Student: The target is an Asp23/Gls24 family envelope stress response protein from Bacillota.

Target sequence: MGVHFENEFGKIEITNDCIATIIGLSCMESYGVVGMASKSVADGIVTLLGRENLQKGIKVLAENDVVNVDIHIIVEYGTRIPVIAENIKERVSYAIEKYTGLKPGIINIFVDGIRL

Starting minibinder: SLFEMIFKNKKYGIASQEFELSKDGKKLKIIQKLIKDGKPIVIAELEYDKDTGDIKYKANPKFKKLVKLVQSYFSDLIKFFIEKLLK

Predicted complex (target, then binder):
């Protein structure tokens, strides 16, 4: 289930998967980001996710109209990770507000891997 | 189906919008449904081909106003997916 808000036309609910896809696409635009990542609980293996699975690297935790998110990425070798993270936070905050109308909350960035 | 959105409206009830990405990543299909008595009824389908710019559109005339309402509300998101999700 997702998060909802109201306007003159009624209530709109957006699924967590849709929110996660919007976020993943925004992350893919950021310099130094190779892609979204999924880390196996069982063996810790990190997988680079394809476009059809971006949402698997993103955990959406929404309360009321605020969207908190955990974002898992793989970055390019030799990039400045704190700069990448700040850029992602700005892009994701903008995308959440523009495309869903929800309020961006806490955005946590996890660098699961580095591609050499 | 890649993902979906649910739109609840006082006048029309519950509608959904599903997004499907083609295997080659070049076409975005958008399927709009009305949820009536727990059963989905397809009220519109739109398919955009990024390479050709072709739009294939089919809508049930009975639900034309509802289709237009859902599309107008999500127009920015649809443009975003066309620009960023395809290819």
């Amino acid at each position: 289930m997702g998060v909802h808000f109201e306007n003159e036309f009624g209530k709109i609910e957006i699924t967590n998967d849709c929110i996660a896809t919007i976020i993943g696409l925004s992350c893919m635009e950021s310099y130094g980001v190779v892609g979204m990542a999924s880390k196996s609980v069982a063996d810790g293996i990190v997988t680079l996710l394809g476009r059809e699975n971006l949402q698997k690297g993103i955990k959406v935790l929404a309360e009321n109209d605020v969207v908190n998110v955990d974002i898992h990425i793989i970055v390019e070798y030799g990039t400045r990770i704190p700069v990448i993270a700040e850029n992602i936070k700005e892009r994701v905050s903008y995308a959440i507000e523009k495309y869903t109308g929800l309020k961006p909350g806490i955005i946590n960035i996890f660098v699961d891997g580095i591609r050499l | 189906s890649l993902f979906e959105m649910i739109f609840k409206n006082k006048k029309y009830g519950i509608a959904s919008q599903e997004f499907e990405l083609s295997k080659d990543g070049k076409k975005l299909k958008i399927i709009q449904k009305l949820i009536k008595d727990g059963k989905p009824i397809v009220i519109a389908e739109l398919e955009y081909d990024k390479d050709t710019g072709d739009i294939k559109y089919k809508a049930n005339p009975k639900f034309k106003k509802l289709v237009k309402l859902v599309q107008s509300y999500f127009s920015d998101l649809i443009k975003f997916f066309i620009e960023k999700l395809l290819k």

Tutor: All structures and effects on binding here are computed predictions, plausible guesses rather than measurements.

Student: Suppose someone swaps in Met5→Asn on the binder. Would that be an upgrade for binding?

Tutor: No, a predicted downgrade. Met5, on the binder's first strand, rests against the target's Ile14 and Cys18. With Asn, no reliable complex emerges, perhaps because a short polar amide suits that greasy patch poorly. The start remains our reference, the best design so far.

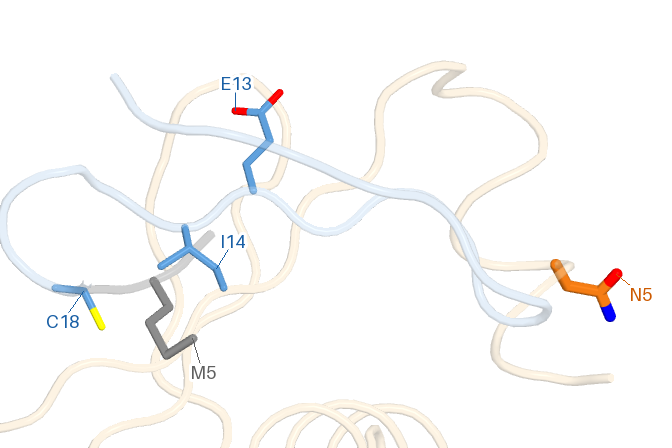
Met5→Asn laid onto the earlier pose, with the old side chain gray, the new one orange and target Glu13, Ile14 and Cys18 blue. Each close-up shows one of several predicted models, with close polar atoms joined by dashes; the discussion ignores those that don't recur across predictions.

Student: Does the Leu85→Arg candidate show enhanced affinity over the reference?

Tutor: No, predicted affinity is diminished. Leu85, on the binder's helix, touches target Leu25. Arg leaves the binder's placement uncertain, probably because it brings charge to a hydrophobic contact.

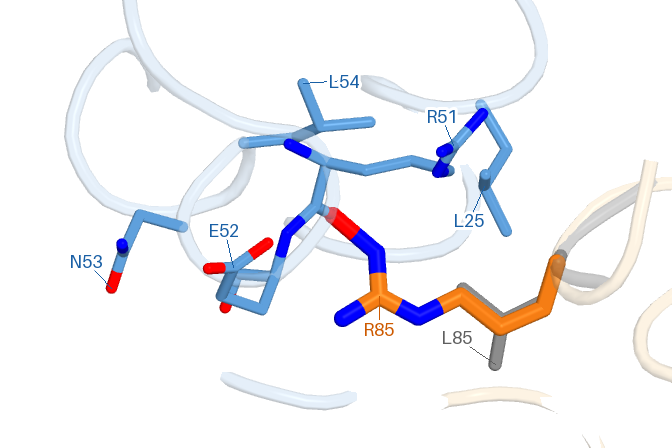
Leu85→Arg near target Leu25, Arg51 and Glu52.

Student: Briefly: Phe3→Leu and binding?

Tutor: No real effect is predicted, so Phe stays. This first-strand ring lies against target Asp17, Cys18 and Thr21. Leu retains Cys18 and Thr21, which apparently suffices.

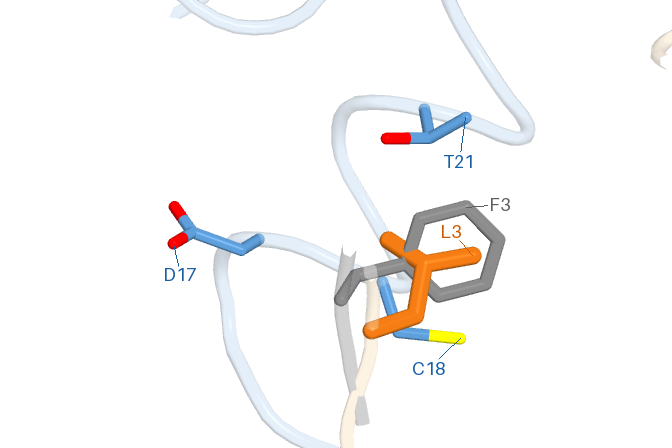
Phe3→Leu beside target Asp17, Cys18 and Thr21.

Student: Does Phe80→Leu make this a weaker binder?

Tutor: No, modelled binding is about unchanged, and the reference stands. From the binder's helix, either residue reaches target Ile22, Leu25 and Tyr99, so an aromatic ring seems optional.

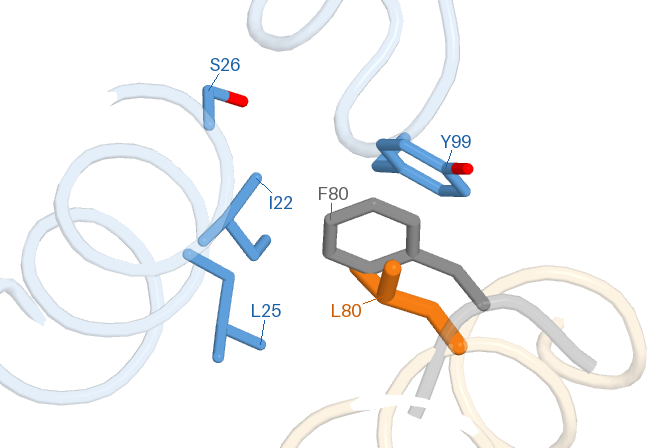
Phe80→Leu among target Ile22, Leu25 and Tyr99.

Student: Does the Met5→Arg candidate bind more tightly or more loosely than the reference?

Tutor: More loosely, by prediction. Met's packing against target Ile14 and Cys18 gives way to an uncertain arrangement. Arg is long where Asn is short, so their shared polarity is the likelier problem.

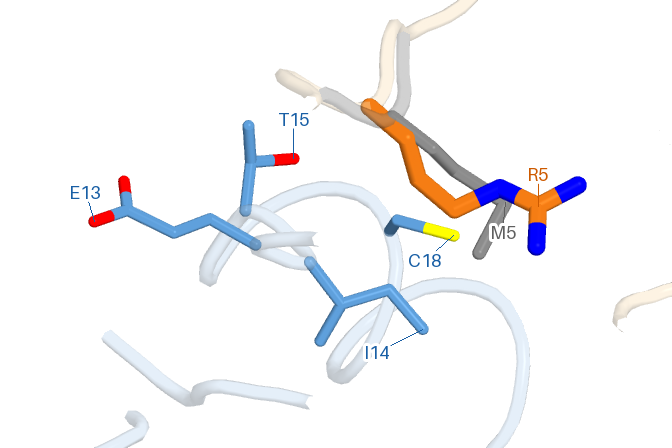
Met5→Arg near target Glu13, Ile14, Thr15 and Cys18.

Student: Does Phe80→Ser weaken the interaction?

Tutor: Yes, it greatly weakens the predicted interaction, and no dependable binding mode remains. Small, polar Ser presumably cannot cover target Ile22, Leu25 and Tyr99 as Phe or Leu does.

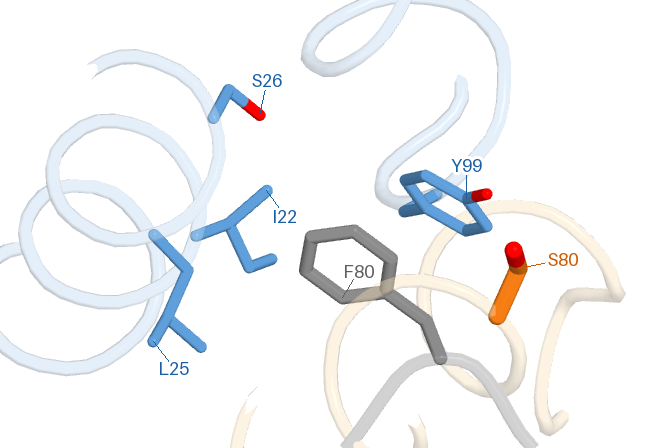
Phe80→Ser laid onto the earlier pose, with target Ile22, Leu25 and Tyr99.

Student: Suppose someone swaps in Leu77→Asp. Would that be an upgrade?

Tutor: No, a large predicted downgrade. Leu77 on the binder's helix nestles against target Ile22 and Tyr99, whereas the Asp candidate has no convincing fit. Burying a carboxylate there probably costs too much, since it must shed its water.

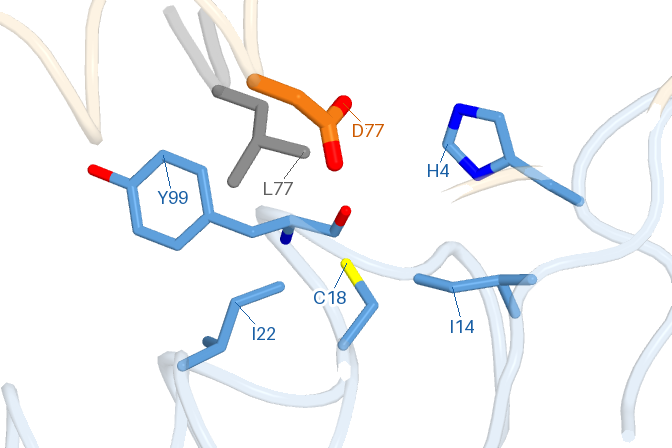
Leu77→Asp near target Ile14, Cys18, Ile22 and Tyr99.

Student: Does the Lys8→Tyr candidate show enhanced affinity?

Tutor: Yes, computed affinity is enhanced, making this the new reference. Lys8, on the binder's first strand, hydrogen-bonds backbone to backbone with target Lys11, packs against it and forms a salt bridge with target Glu13. Tyr keeps the Lys11 contacts and gives up Glu13. A neutral ring may be a better neighbour for that lysine than another positive charge.

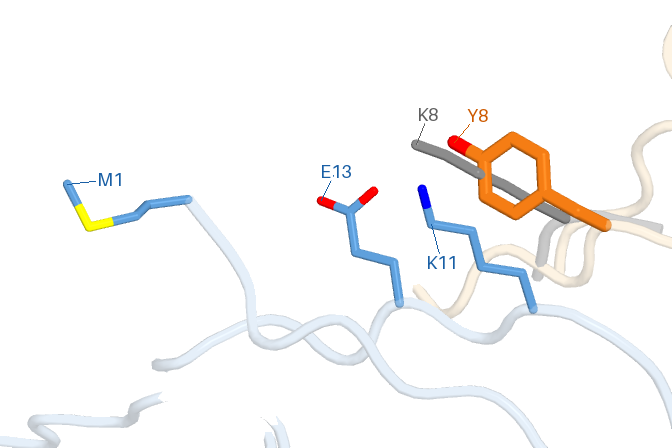
Lys8→Tyr beside target Lys11 and Glu13.

Student: Briefly: Asn9→Lys and binding?

Tutor: It impairs predicted binding. Asn9, in a binder loop, hydrogen-bonds to the backbone of target Phe9. Lys bonds to the backbone of target Glu8 instead and leans on Phe9. The shorter amide may suit this loop better, though the contacts don't settle why.

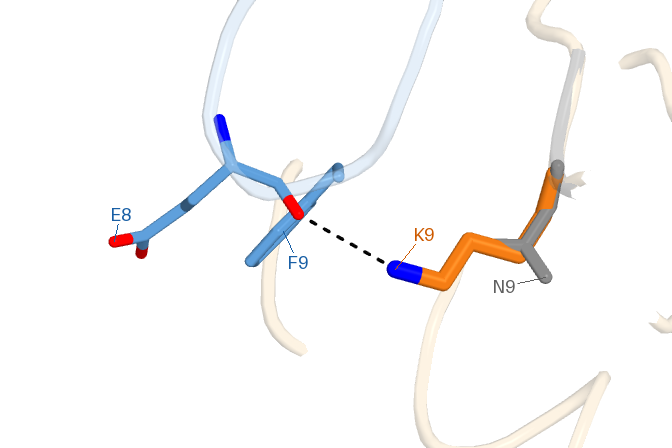
Asn9→Lys beside target Glu8 and Phe9.

Student: Does Asn60→Asp make this a weaker binder?

Tutor: No, expected binding is about the same. Neither residue at this loop position steadily touches the target. Elsewhere, binder Leu21 picks up target Glu52 and binder Leu85 picks up target Arg51, without evident benefit. The swap is dropped.

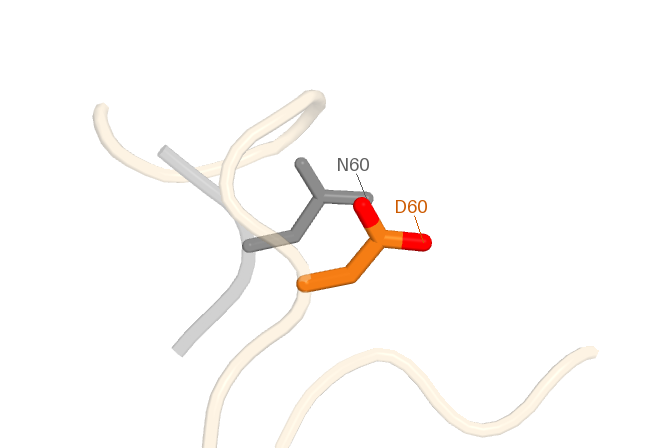
Asn60→Asp, with no target residue close enough to draw.

Student: Does the Phe80→Ile candidate bind more tightly or more loosely?

Tutor: More loosely in the prediction, with no trustworthy placement replacing Phe's contacts with target Ile22, Leu25 and Tyr99. Since Leu is tolerated, shape seems to matter too. Ile branches next to the backbone, which may fit this helix site less well.

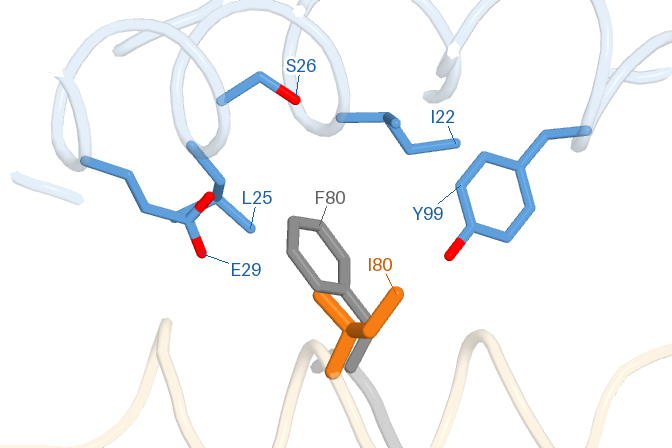
Phe80→Ile among target Ile22, Leu25 and Tyr99.

Student: Does Leu69→Lys weaken the interaction?

Tutor: No, the modelled interaction is essentially unaffected, and Leu stays. This helix residue only grazes target Phe9. Lys lies against that ring, plausibly using the hydrocarbon part of its side chain.

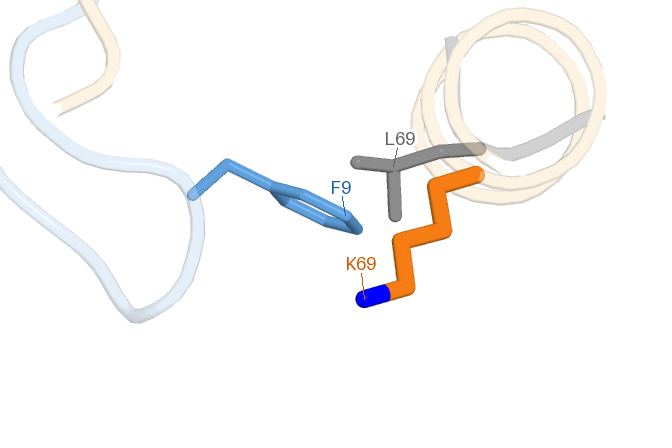
Leu69→Lys beside target Phe9.

Student: Suppose someone swaps in Met5→Ile/Val67→Ile. Would that be an upgrade?

Tutor: Yes, a predicted upgrade, and both swaps carry forward. In the outgoing reference, Met5 only brushes target Glu13, Ile14 and Cys18, while Ile5 settles against Cys18. Helix position 67 has no steady target contact either way. Binder Phe7 and Lys10 gain contact with target Gly10, and binder Asp76 loses target Tyr99. A compact hydrophobe that favors strands may help at 5, but neither swap can be credited alone.

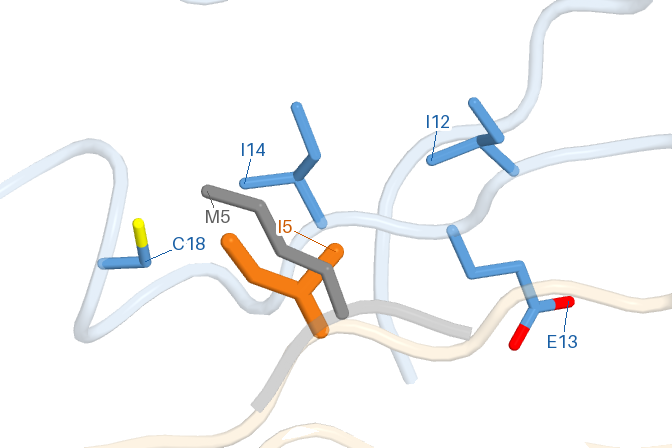
Met5→Ile near target Glu13, Ile14 and Cys18.

Student: Does the Asn9→Pro candidate show enhanced affinity?

Tutor: No, expected affinity is diminished. Here both residues merely skim target Phe9. Binder Ile6 and Asp76 gain packing with target Glu13 and Tyr99 respectively, but binder Lys84 loses its backbone hydrogen bond with target Arg51. Rigid Pro may strain the loop, though the local contacts explain little.

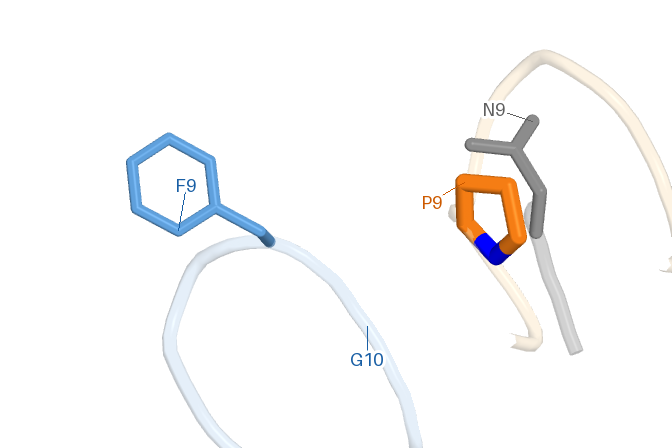
Asn9→Pro beside target Phe9 and Gly10.

Student: Briefly: Ile35→Pro/Ile82→Val and binding?

Tutor: The pair severely impairs predicted binding. Position 35, on the binder's third strand, and 82, on its helix, make no lasting target contact before or after. Yet the first strand's contacts shift: binder Phe3 loses target Asp17 and Thr21, and binder Ile5 loses target Cys18. Binder Leu2 gains a backbone hydrogen bond with target Thr21, and binder Glu4 and Ile6 meet target Thr15. Pro lacks a backbone NH and may distort the sheet, but its effect isn't separable from Val's.

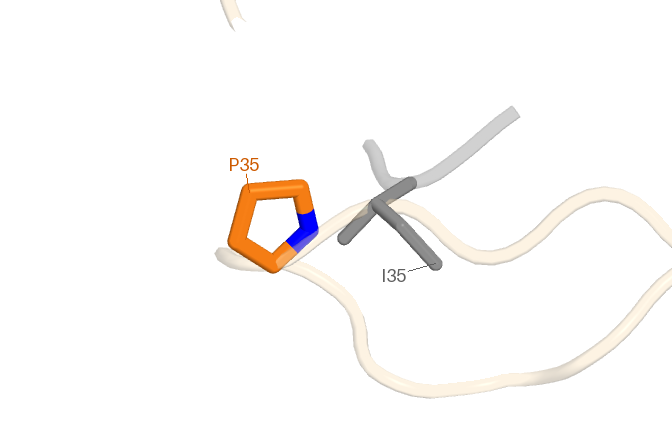
Ile35→Pro, with the old binder laid onto the new pose and no target residue close enough to draw.

Student: Does Phe80→Lys make this a weaker binder?

Tutor: Yes, far weaker by prediction, with no credible docking. Target Ile22, Leu25 and Tyr99 give Phe a hydrophobic seat that presumably cannot accommodate a charged amine.

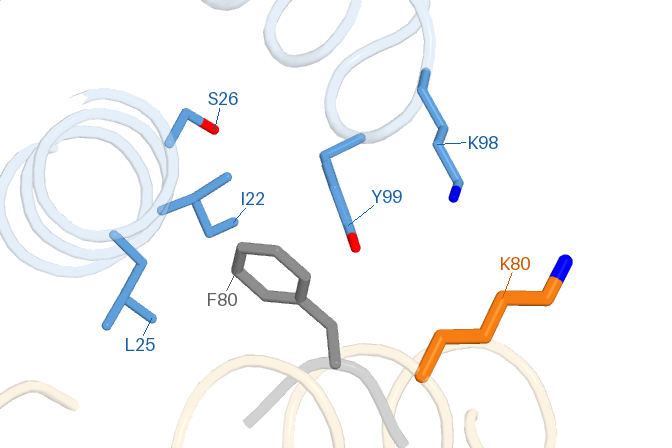
Phe80→Lys near target Ile22, Leu25, Lys98 and Tyr99.

Student: Does Glu4→Met weaken the interaction?

Tutor: No, the computed interaction tightens, and Met is kept. This first-strand position retains its hydrogen bond with target Thr15 and adds one between their backbones. Binder Ile5 shifts from target Cys18 to Ile14, and binder Ile6 and Asn9 gain packing with target Glu13 and Phe9 respectively. Binder Phe7 loses target Gly10, and binder Lys10 loses a backbone bond with target Phe9. Met may help indirectly, by improving the strand pairing.

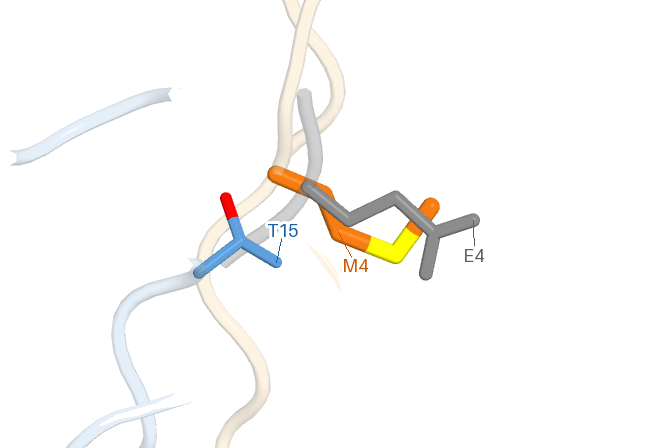
Glu4→Met beside target Thr15.

Student: Which design comes out best overall?

Tutor: The one carrying Glu4→Met/Met5→Ile/Lys8→Tyr/Val67→Ile. It is predicted to bind far better than the start, with a confidently modelled interface.

Final sequence: SLFMIIFYNKKYGIASQEFELSKDGKKLKIIQKLIKDGKPIVIAELEYDKDTGDIKYKANPKFKKLIKLVQSYFSDLIKFFIEKLLK

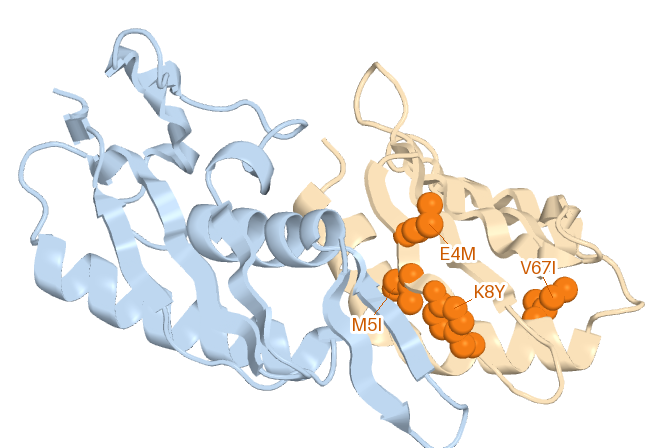
The final complex, with the target pale blue, the binder pale orange and side chains that differ from the start as orange spheres.

Student: What does this target want from a binder?

Tutor: The predictions favor a strand whose positions 4, 6 and 8 pair with the backbone of target Thr15, Glu13 and Lys11. They prefer Met to Glu at 4 and Tyr to Lys at 8. Binder position 3 takes Phe or Leu, and 5 suits a hydrophobe facing target Ile14 and Cys18, with Ile favored in company with binder Ile67. In the following loop, Asn9 fares better than Lys or Pro.

They also favor a hydrophobic helix face, with binder Leu77, Phe80, Phe81 and Leu85 covering target Ile22, Leu25 and Tyr99. At its edges, binder Asp76 and Lys84 form modelled salt bridges with target Lys98 and Glu29. Binder position 80 accepts Phe or Leu but does worse with Ile. The predictions argue against polar or charged side chains at 5 and 80, charge at 77 and 85, and possibly proline within the binder's sheet.